Antibody mutations against an ESAT-6-like protein

The target is an ESAT-6-like protein from Actinomycetes: MAGMIGLDVEQVNALGDKLNHGAQEIKELVQKLNAALNGVQWKGTDGDKFRDEWHHQHVTQLNKVADALQHAGQTAKKNAQNQQQTSSAL

The starting binder is an antibody Fv: VH: QVQLVQSGAEVKKPGASVKVSCKASGYTFTAHSINWVRQAPGQGLEWMGWIKPNNGVTDYAQKVQGRVTMTADTSTSTAYMDLRSLRSDDTAVYYCARSRMRSKSIVRDVWGQGTTVTVSS VL: DIVMTQTPLSLSVTPGQPASISCKSSQSLVNILDITLLYWYLQKPGQPPQLLIYEVSNRFSGVPDRFSGSGSGTDFTLKISRVEAEDVGIYYCMQSIQEPVTFGQGTKVEIK

Predicted complex (target, then binder):
């Protein structure tokens, strides 16, 4: 207990894993929805508007969210690793 | 043929505003976004933002946030960029560019001829 | 913001000789769909930018096959196999993985 000041190493590492997994789940969902969109024969202006909005806006924003979650997960795991190494060094 | 034609050169004083127009032809105006990009003399390209003509949604670069308004008139197929509180470092050529889906991503494939805006005392 | 760094910034080429331009990004340009959002533009003297290459290596319509793009992740190259007089201008790489969209500083290509 005394050597773990400021962090619950096991819980912080598990949070990091969950954040990384969440980022991957978003990626897989976006890829599945993109594949569904590509399979639709949606002719004309309405289809063009939808594809523009999907790629220009939604994919861009979802990519940013997934990147932020992955970064947060990596940061959490790095902090837990640093605390683990400090505690092990006595 | 797809074409973007911009309004003519402007000379402004610091503190004034400028409104640049970009008239589209040869494609369905409401189907694609319009980007604005500027280039200061002797400098590279700087993205300013985009507008979706079909619903008026915009996103602005942080550097010009609060001073820029982008609009679109679907009845004339014309996009506008209004830049307020002009400063000397706003002196640039201003370009509009169409975004469209190509292959797997959005490209900026058609550009207007550019509008020179000079801000000087 | 993603910084796009081009080298060289200026290139003087004998007609018919190859040219190569490097572009490096400060972070990966591979998006959530596993597409690399890297583009090349040419700005000829007195003209607006024109699209040359999209998605790293795809030539845009009307672009001669002497232009080729390559690279991955953060490190990209534009090659001109035989430079011609009409290729004079400033070449820019551009990323669109995140906003603000950012360009490299430009590489000026001249004929000597």
């Amino acid at each position: 207990m005394a050597g773990m000041i400021g962090l619950d190493v096991e819980q912080v590492n598990a949070l990091g894993d969950k954040l990384n997994h969440g980022a991957q789940e978003i990626k897989e969902l976006v890829q599945k929805l993109n594949a569904a969109l590509n399979g639709v024969q949606w002719k004309g202006t309405d289809g063009d508007k939808f594809r523009d909005e999907w790629h220009h806006q939604h994919v861009t924003q979802l990519n940013k969210v997934a990147d932020a979650l992955q970064h947060a997960g990596q940061t959490a795991k790095k902090n837990a690793q640093n605390q683990q190494q400090t505690s092990s060094a006595l | 043929q797809v074409q973007l034609v911009q309004s003519g050169a402007e000379v402004k004083k610091p503190g004034a505003s400028v409104k640049v127009s970009c008239k589209a032809s040869g494609y369905t105006f409401t189907a694609h976004s319009i980007n604005w990009v500027r280039q200061a003399p002797g400098q590279g390209l700087e993205w300013m933002g985009w507008i979706k003509p079909n619903n008026g949604v915009t996103d602005y670069a942080q550097k010009v946030q609060g001073r820029v308004t982008m609009t679109a008139d679907t009845s004339t197929s014309t996009a506008y960029m209004d830049l307020r509180s002009l400063r000397s470092d706003d002196t640039a050529v201003y370009y509009c560019a169409r975004s469209r889906m190509r292959s797997k991503s959005i490209v900026r494939d058609v550009w207007g001829q550019g509008t020179t805006v000079t801000v000087s005392s | 913001d993603i910084v796009m760094t081009q080298t060289p910034l200026s290139l003087s080429v004998t007609p018919g000789q190859p040219a190569s331009i490097s572009c490096k990004s400060s972070q990966s340009l591979v998006n959530i769909l596993d597409i690399t959002l890297l583009y090349w533009y040419l700005q000829k003297p007195g003209q607006p930018p024109q699209l040359l290459i999209y998605e790293v290596s795809n030539r845009f319509s009307g672009v001669p096959d002497r232009f080729s793009g390559s690279g991955s992740g953060t490190d990209f190259t534009l090659k001109i196999s035989r430079v011609e007089a009409e290729d004079v201008g400033i070449y820019y790489c551009m990323q669109s993985i995140q906003e603000p969209v950012t360009f490299g500083q430009g590489t000026k290509v001249e004929i000597k």

The site is a helical surface of the target. Heavy-chain loops cover the stretch from T45 to Q57, while light-chain CDR-L1 lies against I26, K27, V30, Q31, N34, V59 and N63. Numbering runs sequentially along each chain and follows no antibody scheme.

Every structure and every effect on binding here comes from computation, not experiment. Each round mutates the template, meaning the best design so far.

1. What follows from S to A at heavy-chain position 33 together with D to G at light-chain position 34? The serine hydrogen-bonds to target D52, and the aspartate makes a salt bridge with target K27 and a hydrogen bond to Q31. The pair is predicted to be harmless, and the template stays. Alanine only grazes target H56, and glycine has no steady contact. Shifts nearby may compensate: heavy-chain H32 bonds to target D52, while heavy-chain K52 trades its salt bridge with D52 for bonds to target E53 and Q57.

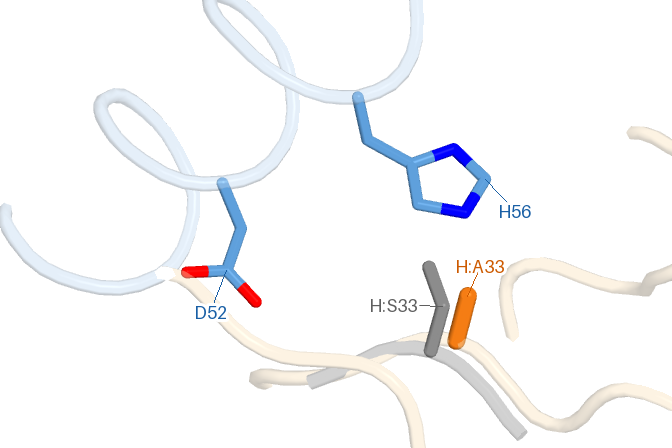
S to A at heavy-chain position 33, with the old side chain gray, the new one orange, and target D52 and H56 blue. In every panel, a dashed line is a polar contact in that particular model; the discussion ignores those that don't recur across predictions.

2. How does I to T at light-chain position 32 fare? This CDR-L1 isoleucine nestles against target I26, K27, V30 and N63, and its backbone hydrogen-bonds to Q31 and N63. Predicted affinity is lower, so isoleucine stays. The variant cannot be placed reliably, leaving its contacts unknown, but a smaller, polar side chain plausibly suits this largely nonpolar patch less well.

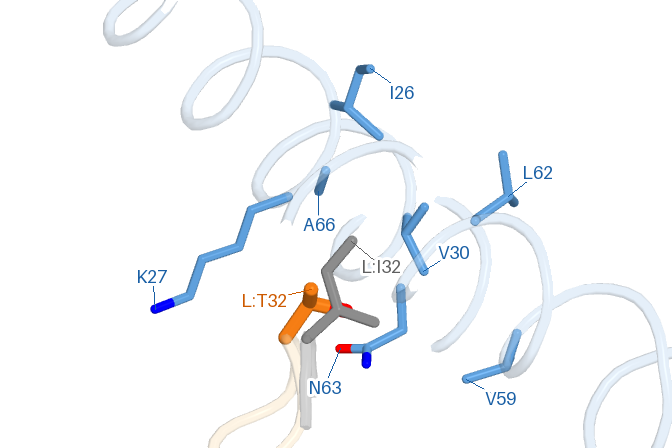
I to T at light-chain position 32, laid onto the template's pose near target I26, K27, V30 and N63.

3. Does I to L at light-chain position 97 matter? The isoleucine, in CDR-L3, only brushes target T60 and N63. Predicted affinity is about the same, and the template is unchanged. Leucine brushes the same residues, suggesting that reshaping a nonpolar side chain achieves little here.

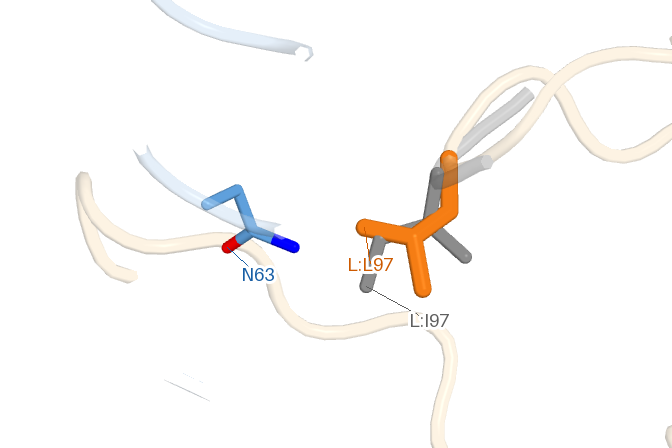
I to L at light-chain position 97, beside target N63.

4. What about N to V at light-chain position 31? The asparagine makes only slight contact with target V59 and N63. The mutation is predicted to weaken binding and is dropped. No dependable model of the complex emerges, so contacts cannot explain the result. A branched, nonpolar residue might disturb the loop that presents light-chain I32.

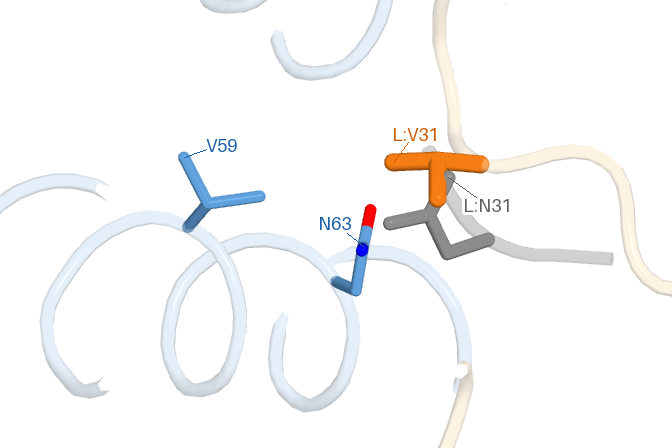
N to V at light-chain position 31, with target V59 and N63.

5. What happens with heavy-chain A to H at position 31 plus W to N at position 50? The alanine skims target T45, D48, K49 and D52, while the CDR-H2 tryptophan rests against target H56 and Q57. Together they are predicted to be harmful, and neither is kept. How this variant sits is uncertain. Losing the broad aromatic surface is a plausible cause, but so is crowding by the histidine.

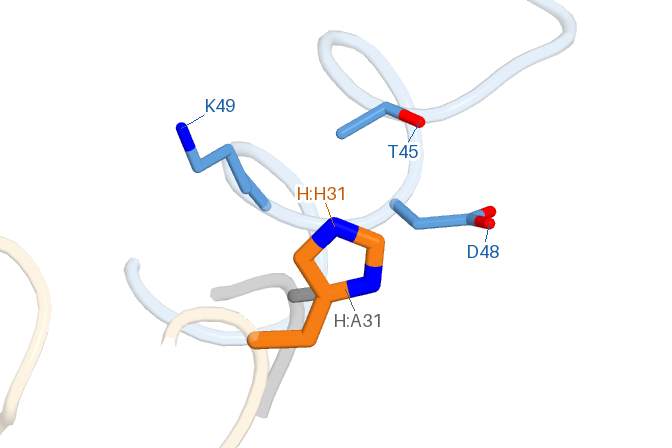
A to H at heavy-chain position 31, near target T45, D48 and K49.

6. What does I to R at light-chain position 97 do? The isoleucine, as before, hardly reaches target T60 and N63. Predicted affinity is higher, and this variant becomes the template. Arginine forms a salt bridge with target D67. Its length and positive charge probably let it engage an acidic partner that neither isoleucine nor leucine can use.

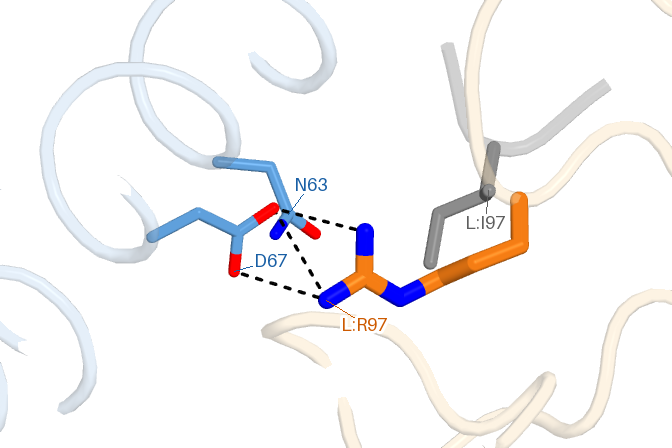
I to R at light-chain position 97, with target N63 and D67.

7. How do heavy-chain T to M at position 30 and M to Y at position 101 perform together? The threonine lightly touches target T45 and K49, and the CDR-H3 methionine lies against target H55. The pair is predicted to strengthen binding, and both enter the template. Heavy-chain M30 only grazes target K49, whereas Y101 covers target R51 as well as H55. An aromatic ring may suit those flat side chains, although this round cannot divide the credit between the mutations.

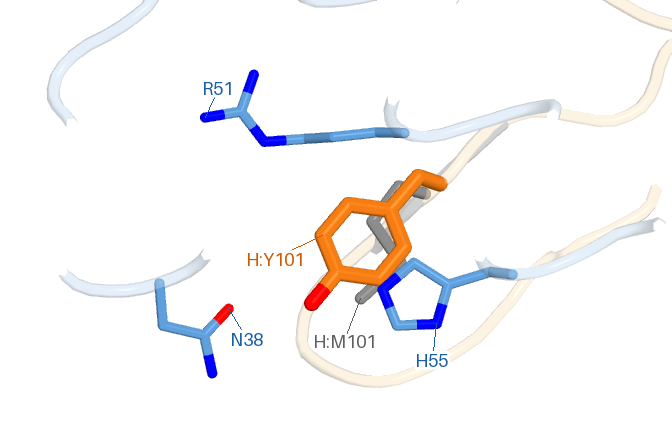
M to Y at heavy-chain position 101, among target N38, R51 and H55.

8. What is the effect of K to N at heavy-chain position 52? This CDR-H2 lysine forms a salt bridge with target D52, hydrogen-bonds to the backbone of K49 and leans on E53. The mutation is predicted to be helpful and is carried forward. Asparagine hydrogen-bonds to target Q57, and heavy-chain M30, V57 and S99 now settle against target K49, Q57 and H56, respectively. The shorter side chain may let the surrounding loops fit more closely, outweighing the lost salt bridge.

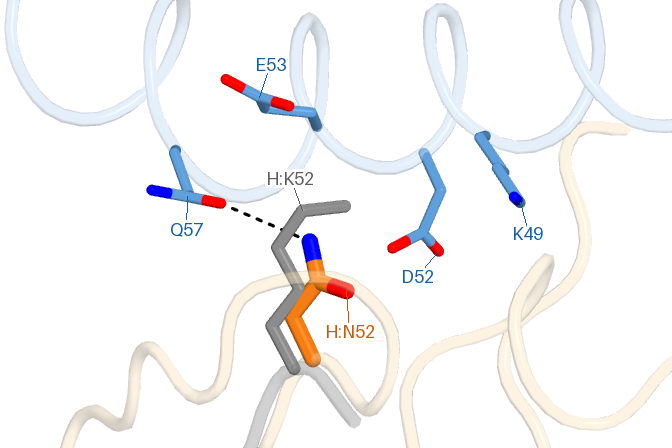
K to N at heavy-chain position 52, with target K49, D52, E53 and Q57.

9. Where does I to E at heavy-chain position 106 lead? The CDR-H3 isoleucine presses against target H55 and H56. Predicted affinity is far lower, so the template keeps isoleucine. Glutamate finds no stable partner, and heavy-chain S99 loses its packing against target H56. The likely problem is that a charged group, costly to take out of water, replaces a nonpolar surface that fits the histidine rings.

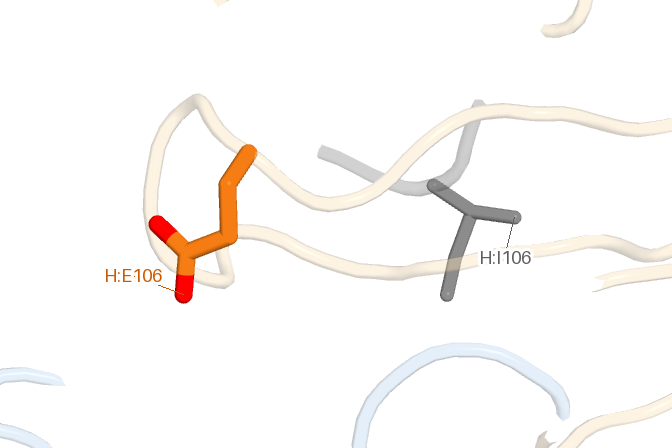
I to E at heavy-chain position 106, with the earlier binder laid onto the variant's pose.

10. Does E to Q at light-chain position 99 make a difference? The CDR-L3 glutamate has only marginal contact with target H56 and T60. Predicted affinity hardly moves, and the template stands. Glutamine packs against target T60, while heavy-chain S99 stops packing against target H56, so gain and loss may cancel.

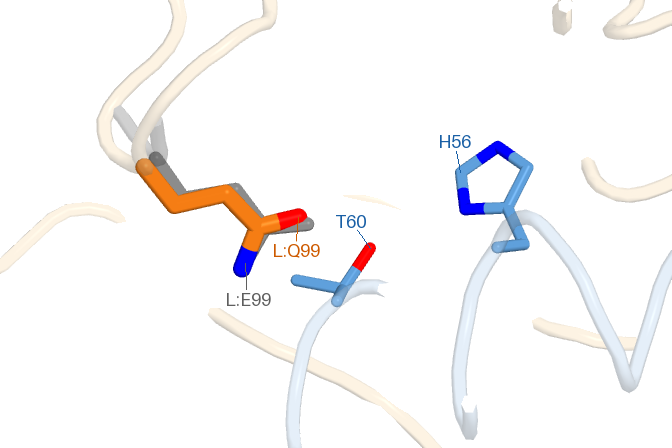
E to Q at light-chain position 99, beside target H56 and T60.

11. What comes of Y to T at heavy-chain position 101 with I to V at light-chain position 32? The tyrosine covers target R51 and H55, and the isoleucine meets target I26, K27, V30 and N63. The combination is predicted to weaken binding and is set aside. Threonine contacts target R51, D52 and H55, while valine keeps the backbone bonds but no longer reaches target I26. New backbone hydrogen bonds link heavy-chain R102 to target H55, and heavy-chain S103 to target N34 and N38. These apparently fail to offset the lost bulk, though either mutation could be responsible.

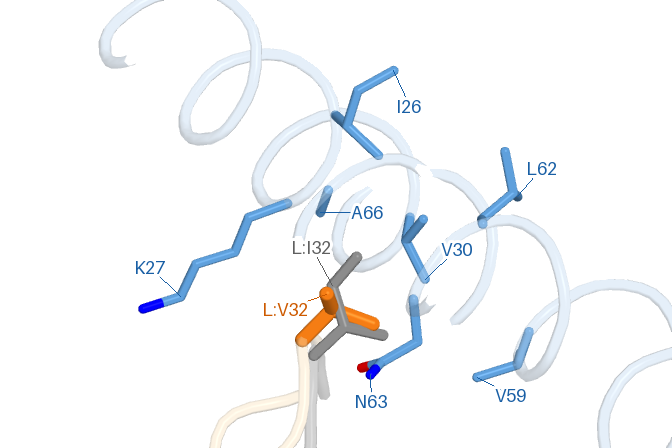
I to V at light-chain position 32, near target I26, K27, V30 and N63.

12. How does V to I at heavy-chain position 57 compare? The CDR-H2 valine sits against target Q57. The mutation is predicted to be harmless, but it is not adopted. Isoleucine makes the same contact, so its extra carbon seems to add nothing useful.

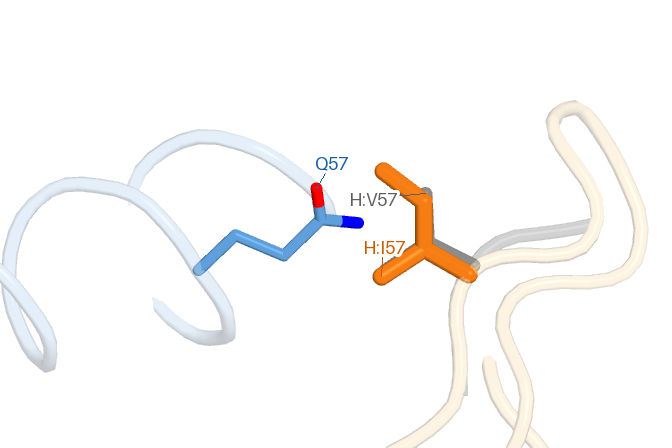
V to I at heavy-chain position 57, next to target Q57.

13. What if heavy-chain N to P at position 54 accompanies heavy-chain S to N at position 99? The asparagine hydrogen-bonds to and packs against target K49, and the serine does likewise with target H56. Predicted affinity is lower, and the template remains. Proline keeps the packing but loses the hydrogen bond, while N99 preserves both kinds of contact. Heavy-chain N52 gains a bond to target E53, but heavy-chain M30, S33 and V57 lose their packing. Either the rigid proline or the larger asparagine may shift the loops.

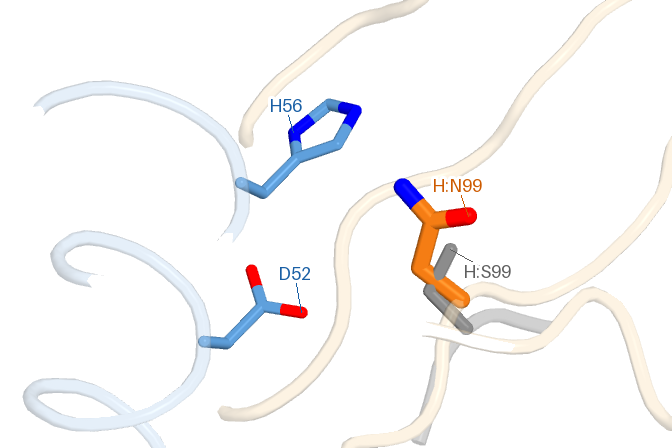
S to N at heavy-chain position 99, with target D52 and H56.

14. What results from N to T at heavy-chain position 55 and N to D at light-chain position 31? The first asparagine hydrogen-bonds to target Q57, and the second skims target V59 and N63. Predicted binding is essentially unchanged, and neither mutation is kept. Threonine gives up the bond and just brushes target E53, while aspartate keeps the faint contacts. That bond may be dispensable, and light-chain position 31 seems to accept a polar residue of asparagine's shape more readily than valine.

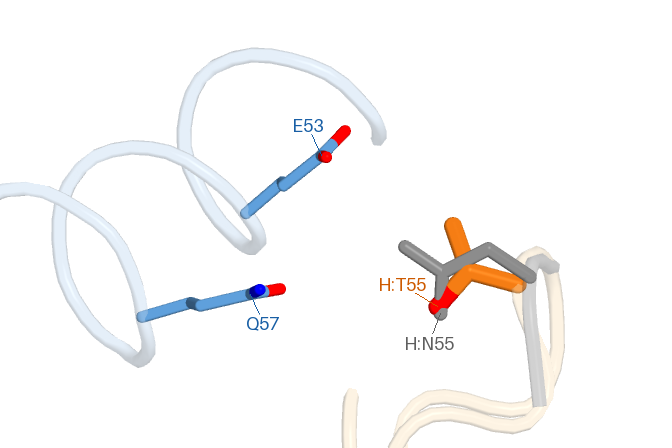
N to T at heavy-chain position 55, near target E53 and Q57.

15. How does the design respond to I to G at light-chain position 32? The isoleucine side chain lies on target I26, K27, V30 and N63, with backbone bonds to Q31 and N63. The mutation is predicted to be very harmful, and isoleucine stays. Glycine retains the backbone bonds but none of the packing, and light-chain D34 loses its bonds to target K27 and Q31. The isoleucine probably both fills this patch and steadies the loop, consistent with rounds 2 and 11.

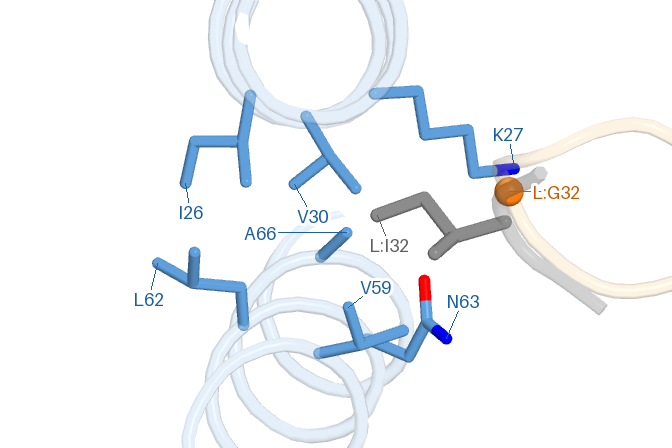
I to G at light-chain position 32, with target I26, K27, V30 and N63.

The best design is the template from round 8, with far higher predicted affinity than the start. It carries heavy-chain M30, N52 and Y101 and light-chain R97: VH: QVQLVQSGAEVKKPGASVKVSCKASGYTFMAHSINWVRQAPGQGLEWMGWINPNNGVTDYAQKVQGRVTMTADTSTSTAYMDLRSLRSDDTAVYYCARSRYRSKSIVRDVWGQGTTVTVSS VL: DIVMTQTPLSLSVTPGQPASISCKSSQSLVNILDITLLYWYLQKPGQPPQLLIYEVSNRFSGVPDRFSGSGSGTDFTLKISRVEAEDVGIYYCMQSRQEPVTFGQGTKVEIK

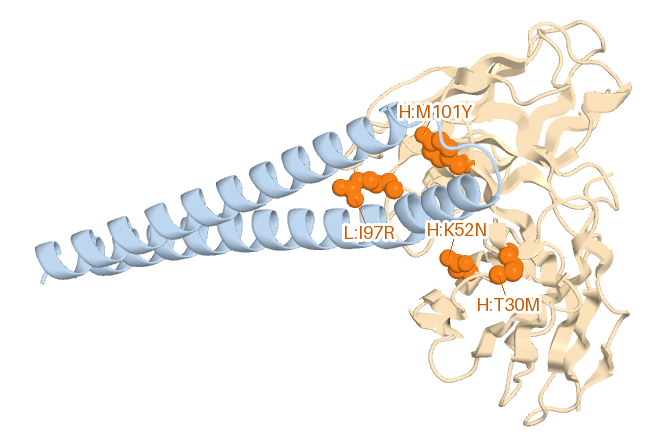
The whole final complex, with the target pale blue, the binder pale orange, and side chains that differ from the start as orange spheres.

The predictions favor substantial nonpolar side chains at two places: light-chain I32 against target I26 and V30, and heavy-chain I106 against target H55 and H56. Aromatic residues at heavy-chain positions 50 and 101 also appear useful, though that evidence comes only from paired mutations. Around this core, the predictions favor a long, positive residue at light-chain position 97 to reach target D67, and a compact, neutral hydrogen-bonding residue at heavy-chain position 52 facing target Q57.

They argue against shrinking light-chain I32, placing an acid at heavy-chain position 106, putting valine at light-chain position 31, or combining heavy-chain P54 with N99. On this modelled surface, some salt bridges and hydrogen bonds can be traded away, whereas the central packing is harder to replace.